# Fitting a nanobody to a SnoaL-like protein

How do you grip a surface where small hydrophobic patches alternate with charged side chains and bare backbone? That is the problem at this site on a bacterial SnoaL-like domain-containing protein. Its helices, loops and short stretch of strand include several glycines, which have no side chain to hold but leave the backbone open to hydrogen bonds.

The binder is a nanobody, mutated by a script. Each variant is built on the best design so far, called the reference, and compared with it. All structures and binding outcomes here are computed predictions rather than measurements.

Target sequence: MAAKEVIMAYVEALGKGDVPTAFSYFSEEVQWHQPGNNQFSGLKKGADEIGKMISSMMEVSKGTFALTPNGNLMGNGNLVAMPLRFSGTIDDRKMDMSGIDLFQVEAGKITEIWLFSEDQEAEDTFWGK

Starting nanobody: EVQLVESGGGLVQPGGSLRLSCAASRFTSKVSAMYWVRQAPGKGLEWVSEISLLMSTIKYPDSVKGRFTISRDNAKNTLYLQMNSLRPEDTAVYYCAARGFWSRVSDDLNDLDYRGQGTLVTVSS

In silico complex, binder last:
């Protein structure tokens, strides 16, 4: 599978709420890099840590955390950039900004992901420590 | 435990509108998608709307597209189905349903992890 096709399938599974199928595209040693200096920042290793991060984001935002595609997937070799918009509300704090997930794909599996957030300071304040 | 309670069903004339509500217990970290499904008399379950919680993706089958609108009020943990231009073939028991966060998608709507008791919608003259 071409790298872009792997990410399209991953996003399609997430769009259906099919987390097990989406996570089946992760390699065993997948690495997810959350930017900034907040409670979710840093490296997540493996599908379990990634899933716990996402579940915690949904919990602390009381289900308001949402992320939507914000443009076409863009490929360069085995790298794929996904423009996105993400938002949420925690108490009286609000977040709504653009970002990019950059995916590295090898042998039909996602091996590494980096999130880039448009306004890192606002995201850090939103998630807190 | 996730619990779902539907309300808002009733009798309505063809061409009318109705808004269904689904009150949910605190379940936002436990589910990945929510649904409205319906069962007409003597028929199986039919999917009529879907919302993915993380990606905020909304889908409808052709039979209701343009007439039904799913929406969610996260502050109230409530899911809505706005039904417009109702037809007699829309007569059914409508269920709110949800997929567990770790559950795989299945073609069988009976495999959805959570489903309420339903609310009856009757479209008749």
């Amino acid at each position: 599978m071409a790298a872009k096709e792997v990410i399209m399938a991953y996003v399609e599974a997430l769009g259906k709420g099919d987390v097990p199928t989406a996570f089946s595209y992760f390699s065993e040693e997948v690495q997810w890099h959350q930017p900034g200096n907040n409670q979710f920042s840093g490296l997540k290793k493996g599908a379990d840590e990634i899933g716990k991060m996402i579940s915690s984001m949904m919990e602390v935002s009381k289900g308001t955390f949402a992320l939507t595609p914000n443009g076409n997937l863009m490929g360069n070799g085995n790298l794929v950039a996904m423009p996105l918009r993400f938002s949420g509300t925690i108490d009286d704090r609000k977040m709504d900004m653009s970002g990019i997930d950059l995916f590295q794909v090898e042998a039909g599996k996602i091996t590494e992901i980096w999130l880039f957030s448009e306004d890192q300071e606002a995201e850090d304040t939103f998630w807190g420590k | 435990e996730v619990q779902l309670v539907e309300s808002g069903g009733g009798l309505v004339q063809p061409g009318g509108s109705l808004r269904l509500s689904c009150a949910a217990s605190r379940f936002t970290s436990k589910v990945s998608a929510m649904y409205w499904v319906r069962q007409a008399p003597g028929k199986g379950l039919e999917w009529v709307s879907e919302i993915s919680l993380l990606m905020s993706t909304i889908k409808y089958p052709d039979s209701v597209k343009g007439r039904f609108t799913i929406s969610r009020d996260n502050a109230k943990n409530t899911l809505y189905l706005q039904m417009n231009s109702l037809r007699p073939e829309d007569t059914a028991v409508y269920y709110c349903a949800a997929r567990g966060f770790w559950s795989r998608v299945s073609d069988d709507l009976n495999d959805l992890d959570y489903r309420g008791q339903g609310t009856l919608v009757t479209v008749s003259s």

Numbering runs sequentially along each chain, without an antibody scheme. Of the nanobody's three binding loops, CDR1 initially meets target Gly17, Glu59 and Lys62. CDR2 lies between target Gly15 and the strand carrying Leu67, while CDR3 covers the patch around target Val19 and Phe23.

## The edges of CDR3 and CDR2

What happens when binder Ser103, in CDR3, changes to Leu?

Result: Predicted binding is far weaker. Serine only grazes target Pro20, yet with leucine the nanobody cannot be placed reliably. This edge may favor a small or polar side chain, though no dependable contacts show why.

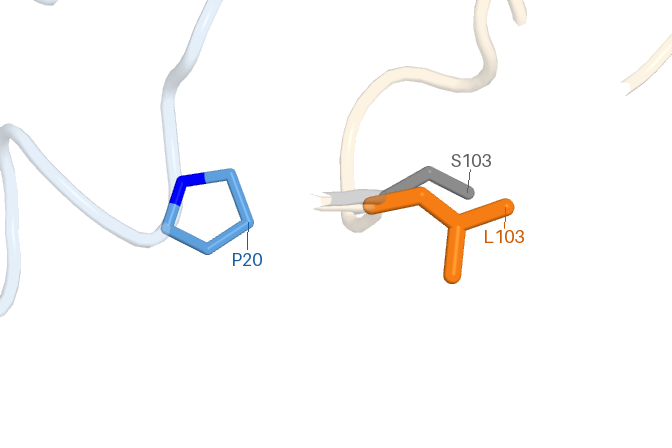
Ser103 to Leu beside target Pro20, with the old side chain gray, the new one orange and target residues blue. Throughout, dashed lines are the polar contacts of just the one model drawn; a bond that most other predictions lack is treated as absent in the text.

What does Ser56 to Pro do in CDR2?

Result: Predicted affinity rises, and this variant becomes the reference. Serine skims target Ala66 and Thr68, whereas proline rests against Ala66. Its nonpolar ring suits alanine's methyl group, and its restricted backbone may steady the loop beside the target strand.

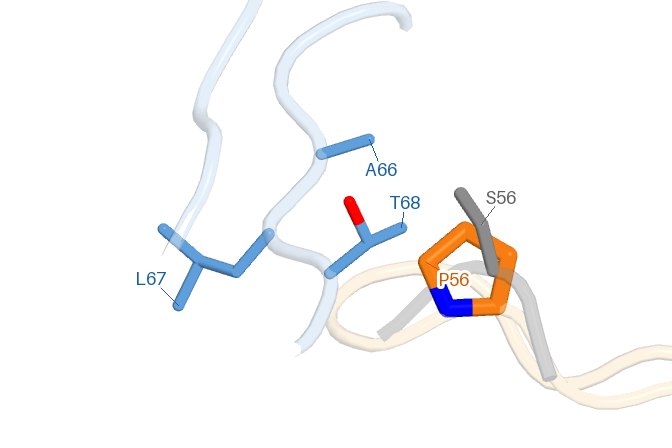
Ser56 to Pro, with target Ala66, Leu67 and Thr68.

## CDR1 and CDR2 across the helix and strand

How does the binder respond to Tyr35 to Thr in CDR1 together with Leu54 to Lys in CDR2?

Result: It is a much poorer predicted binder, with no trustworthy placement on the target. In the reference, Tyr35 brushes target Lys16, while Leu54 nestles against target Ile54, Phe65 and Leu67 and forms a backbone hydrogen bond with Leu67. Burying lysine's charge among those hydrophobic groups is a plausible cost, but neither mutation is tested alone.

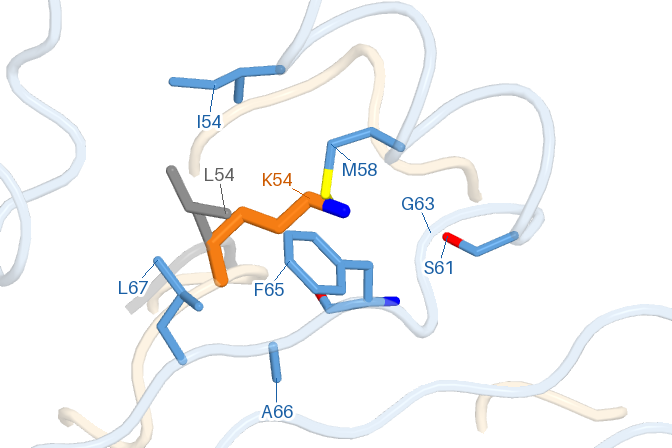
Leu54 to Lys, laid onto the earlier pose, with target Ile54, Met58, Phe65 and Leu67.

What about Thr28 to Asn with Ser32 to Tyr, both in CDR1?

Result: Predicted affinity falls sharply. Asn28 meets target Lys62 more fully than threonine does, and Tyr32 reaches target Met58. However, serine's close fit and hydrogen bond to the target's Gly17 backbone disappear, and binder Trp102 loses target Val19. A large ring may be unable to replace a short hydroxyl here, although Asn28 could share the blame.

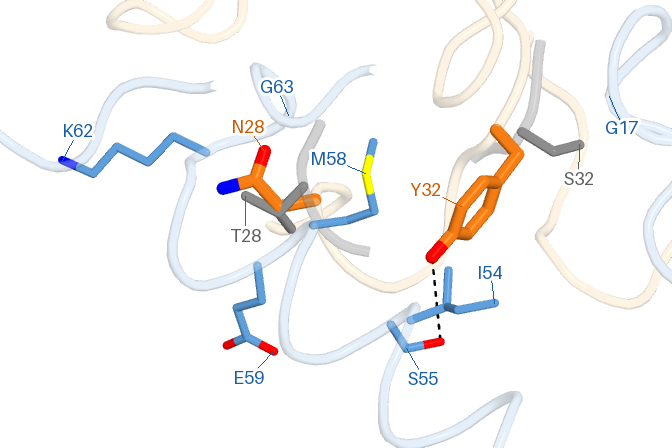
Ser32 to Tyr and Thr28 to Asn, with target Gly17, Met58 and Lys62.

How do Leu53 to Tyr and Pro56 to Leu fare together in CDR2?

Result: The pair is predicted to weaken binding. Tyr53 firms up a faint contact with target Met58, and Leu56 touches target Ala66 and Thr68. The backbone bond to target Leu67 moves from binder Leu54 to Leu56, and Leu54 leaves target Ile54 and Phe65 for Leu14. The loop seems to slip along the strand into a less favorable position.

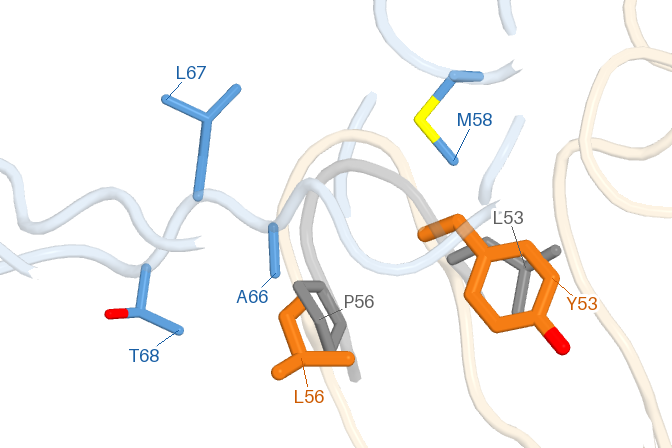
Pro56 to Leu and Leu53 to Tyr, with target Met58, Ala66, Leu67 and Thr68.

## CDR3 around target Val19 and Pro20

What follows from Arg99 to Lys plus Phe101 to Tyr in CDR3?

Result: Predicted binding is about the same, so the reference stays. The hydrogen bond from binder position 99 shifts from the backbone of target Lys16 to that of Gly17. Tyr101 keeps target Val19 but loses Ile54, as does binder Leu54, and binder Thr57 loses its bond to target Gly15. Preserving a positive charge and an aromatic ring may be enough to tolerate these shifts.

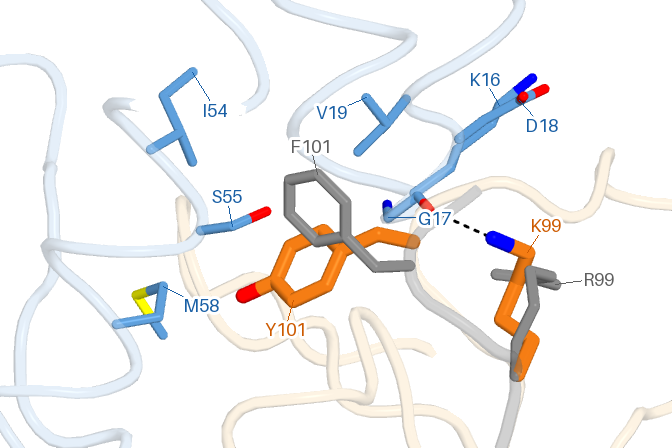
Phe101 to Tyr and Arg99 to Lys, with target Lys16, Gly17, Val19 and Ile54.

What if binder Ser103 changes to Met?

Result: Predicted affinity falls. Methionine makes only glancing contact with target Asp18 and Pro20, and neighboring binder Arg104 comes away from Pro20. Together with the leucine variant, this suggests that hydrophobic bulk at position 103 disturbs the loop while finding little to cover.

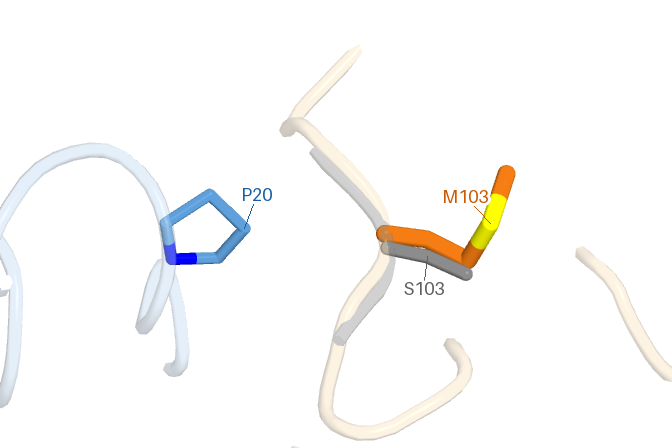
Ser103 to Met beside target Pro20.

How does CDR3 take Phe101 to Met combined with Leu109 to Pro?

Result: The combination is predicted to strengthen binding, and both mutations enter the reference. Phenylalanine lies against target Val19 and Ile54, while methionine only skims Val19, Pro20 and Met58. Binder Leu54 also loses target Ile54, and position 109 makes no lasting target contact in either form. The contacts do not explain the gain; proline might help by shaping the loop.

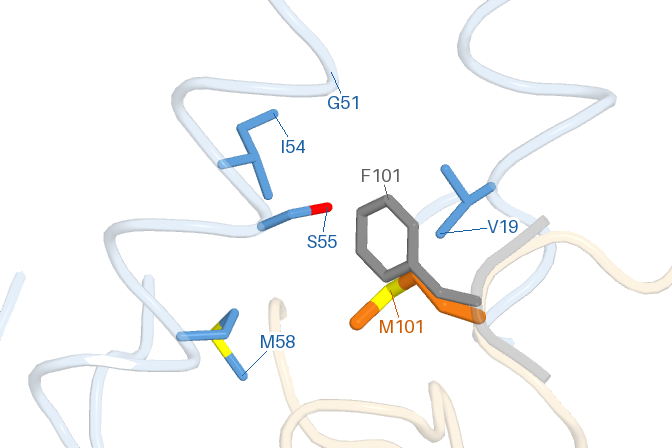
Phe101 to Met, with target Val19, Ile54 and Met58.

## Hydrogen bonds and the target Phe23 patch

What is the effect of Ser52 to Gln in CDR2 with Trp102 to Met in CDR3?

Result: This variant is a poorer predicted binder. Serine's hydrogen bond to the backbone of target Gly15 gives way to glutamine's bonds with the Lys16 and Gly17 backbone. Met102 retains target Val19 but loses Phe23 and Gly51, and binder Met55 loses target Val11. The longer glutamine may displace CDR2, but the two mutations' effects cannot be separated.

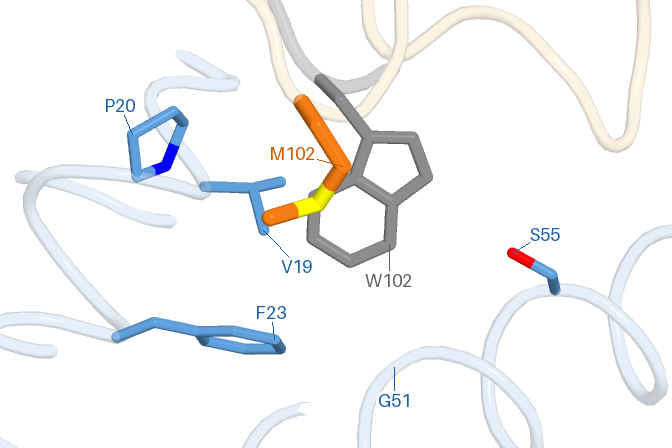
Trp102 to Met, with target Val19, Phe23 and Gly51.

What does Ser29 to Tyr do in CDR1?

Result: Predicted affinity is essentially unchanged, and the reference keeps serine. Both side chains sit against target Met58 and Glu59, but only serine hydrogen-bonds to Glu59. That bond may be worth little in competition with water, or the ring's packing may offset its loss.

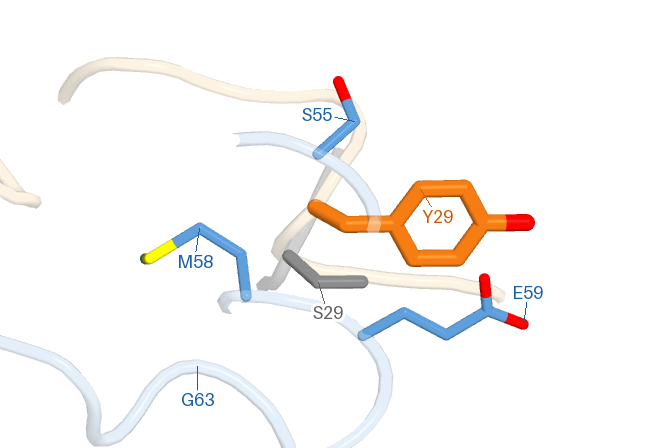
Ser29 to Tyr, with target Met58 and Glu59.

And binder Trp102 to Leu, on its own?

Result: Predicted binding holds roughly level, and tryptophan stays. Leucine gives up target Val19, Phe23 and Gly51 and just reaches Pro20. Meanwhile, binder Leu54 regains target Ile54, and binder Val105 gains contact with target Lys16 and a backbone hydrogen bond to Asp18. These adjustments may compensate, so even a well-packed residue can be replaceable.

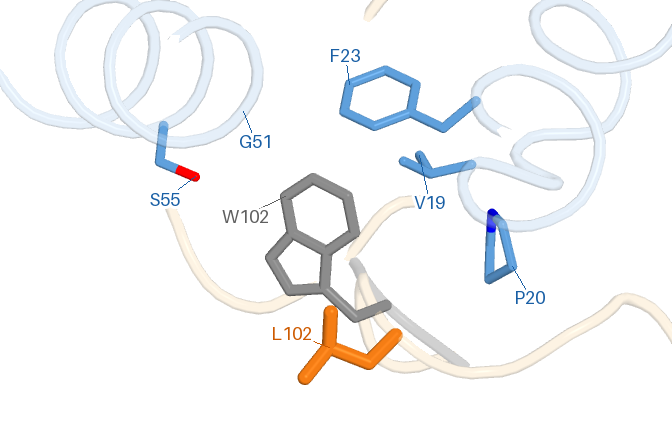
Trp102 to Leu, with target Val19, Pro20, Phe23 and Gly51.

## CDR2 along the target strand

What comes of changing binder Pro56 to Ala?

Result: The mutation is predicted to diminish binding greatly. Alanine loses target Ala66 and only brushes Leu67 and Thr68. Binder Leu54 trades its packing against target Phe65 and Leu67 for Ile54, and binder Met55 loses target Val11, although binder Ser52 gains contacts with target Leu14 and Gly15. Such widespread change suggests that proline positions its neighbors.

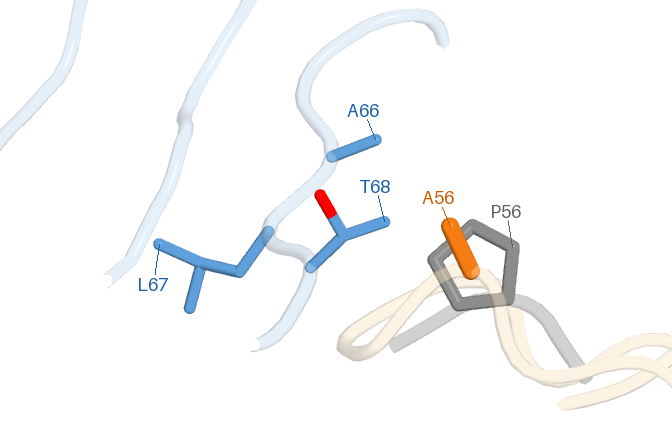
Pro56 to Ala, with target Ala66, Leu67 and Thr68.

How do Met55 to Phe in CDR2 and Val105 to Pro in CDR3 compare with the reference?

Result: Predicted binding is weaker. Phenylalanine keeps methionine's target partners, Val11, Leu14, Gly15, Leu67 and Pro69, and adds Thr68. Proline, like valine, rests on target Asp18. The contacts offer no clear explanation, though either new ring might impose strain.

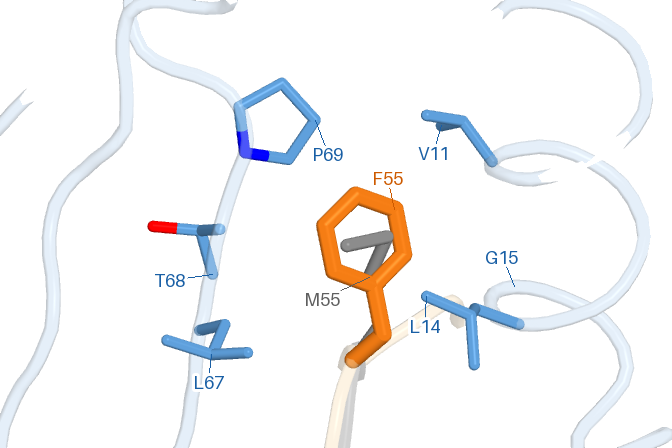
Met55 to Phe, with target Val11, Leu14, Gly15, Leu67, Thr68 and Pro69.

## The flanks and center of the interface

What happens with Ser29 to Met in CDR1 and Trp102 to Tyr in CDR3?

Result: Predicted affinity falls steeply, and no reliable complex emerges. In the reference, Ser29 meets target Met58 and Glu59, and Trp102 covers target Val19, Phe23 and Gly51. Each position tolerates a different single mutation, so the cause may lie in these particular side chains or in changing both flanks at once.

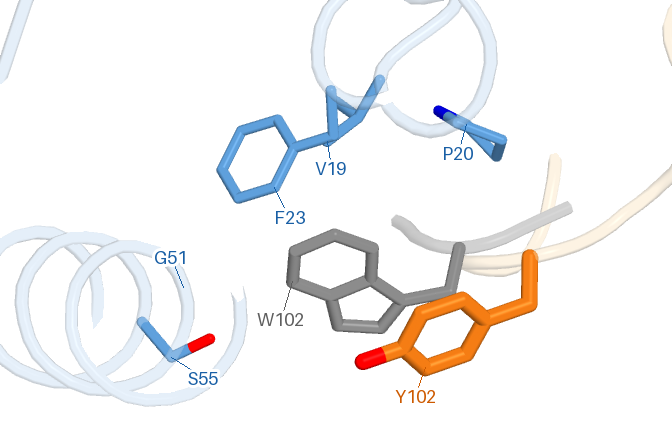
Trp102 to Tyr, laid onto the earlier pose, with target Val19, Phe23 and Gly51.

What do Phe27 to Ile and Thr28 to Ile do in CDR1?

Result: They are predicted to boost binding, and both join the reference. Position 27 has no persistent target contact before or after. Where Thr28 grazes target Lys62 and Gly63, Ile28 settles against Gly63, and binder Ser29 gains target Lys62. Isoleucine keeps threonine's branching and adds nonpolar surface, which may suit an exposed glycine, though Ile27 could contribute indirectly.

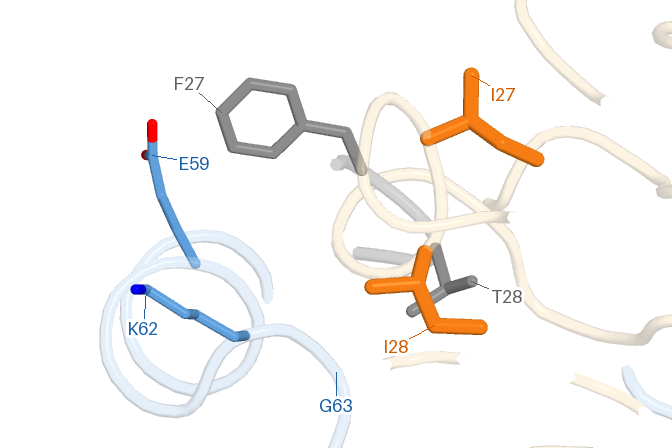
Thr28 to Ile and Phe27 to Ile, with target Glu59, Lys62 and Gly63.

How does CDR2 respond to Leu54 to Pro with Thr57 to Asn?

Result: Predicted binding is much weaker, and the nanobody docks differently. Pro54 touches target Leu14 instead of Phe65 and Leu67, and the backbone bond to Leu67 is gone. Asn57 meets target Ala66, abandoning threonine's hydrogen bond to Gly15. Proline lacks a backbone NH and may disrupt pairing with the strand, but Asn57 may matter too.

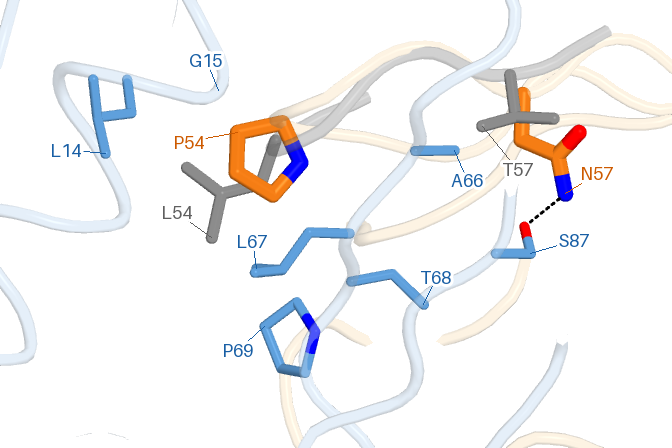
Leu54 to Pro and Thr57 to Asn, with the old binder laid onto the new pose beside target Leu14, Gly15, Ala66 and Leu67.

## The interface as a whole

The best design carries Phe27 to Ile, Thr28 to Ile, Ser56 to Pro, Phe101 to Met and Leu109 to Pro. It is a far better predicted binder than the start, with a confidently modelled interface.

Final sequence: EVQLVESGGGLVQPGGSLRLSCAASRIISKVSAMYWVRQAPGKGLEWVSEISLLMPTIKYPDSVKGRFTISRDNAKNTLYLQMNSLRPEDTAVYYCAARGMWSRVSDDPNDLDYRGQGTLVTVSS

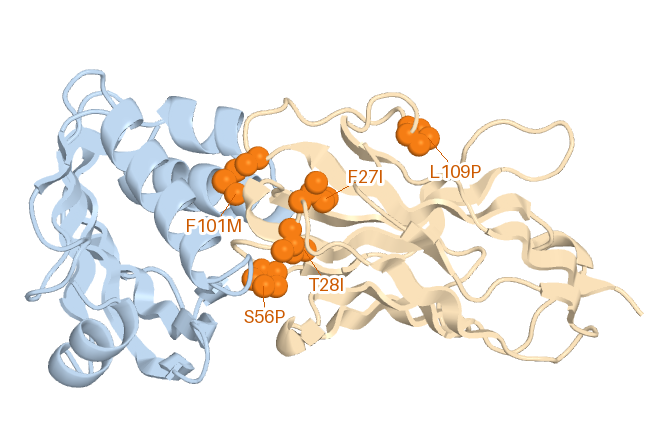
The final complex, with the target pale blue, the binder pale orange and side chains that differ from the start as orange spheres.

The predictions favor a CDR2 held closely against the target strand. Hydrophobic Leu54 covers target Phe65 and Leu67 and pairs with the strand's backbone, flexible Met55 reaches from target Val11 to Pro69, and rigid Pro56 rests on target Ala66. Around them, the binder's short hydroxyl side chains bond to exposed backbone: Ser32 to target Gly17, and Ser52 and Thr57 to target Gly15.

On one flank, the favored binder places Ile28 against target Gly63, with framework Arg72 and Asn74 meeting the same target loop. On the other, hydrophobic Met101 and Trp102 cover target Val19 and its surroundings in the final model, though leucine does about as well at 102. Ile28 and Met101 are supported only alongside their partner mutations, Ile27 and Pro109.

The predictions argue most directly against hydrophobic bulk at binder position 103 and against giving up Pro56. Paired mutations also caution against charge or proline at 54 and larger side chains at 32, 52 and 55. Extra contact alone is a poor guide here, and keeping CDR2 in place appears to matter more.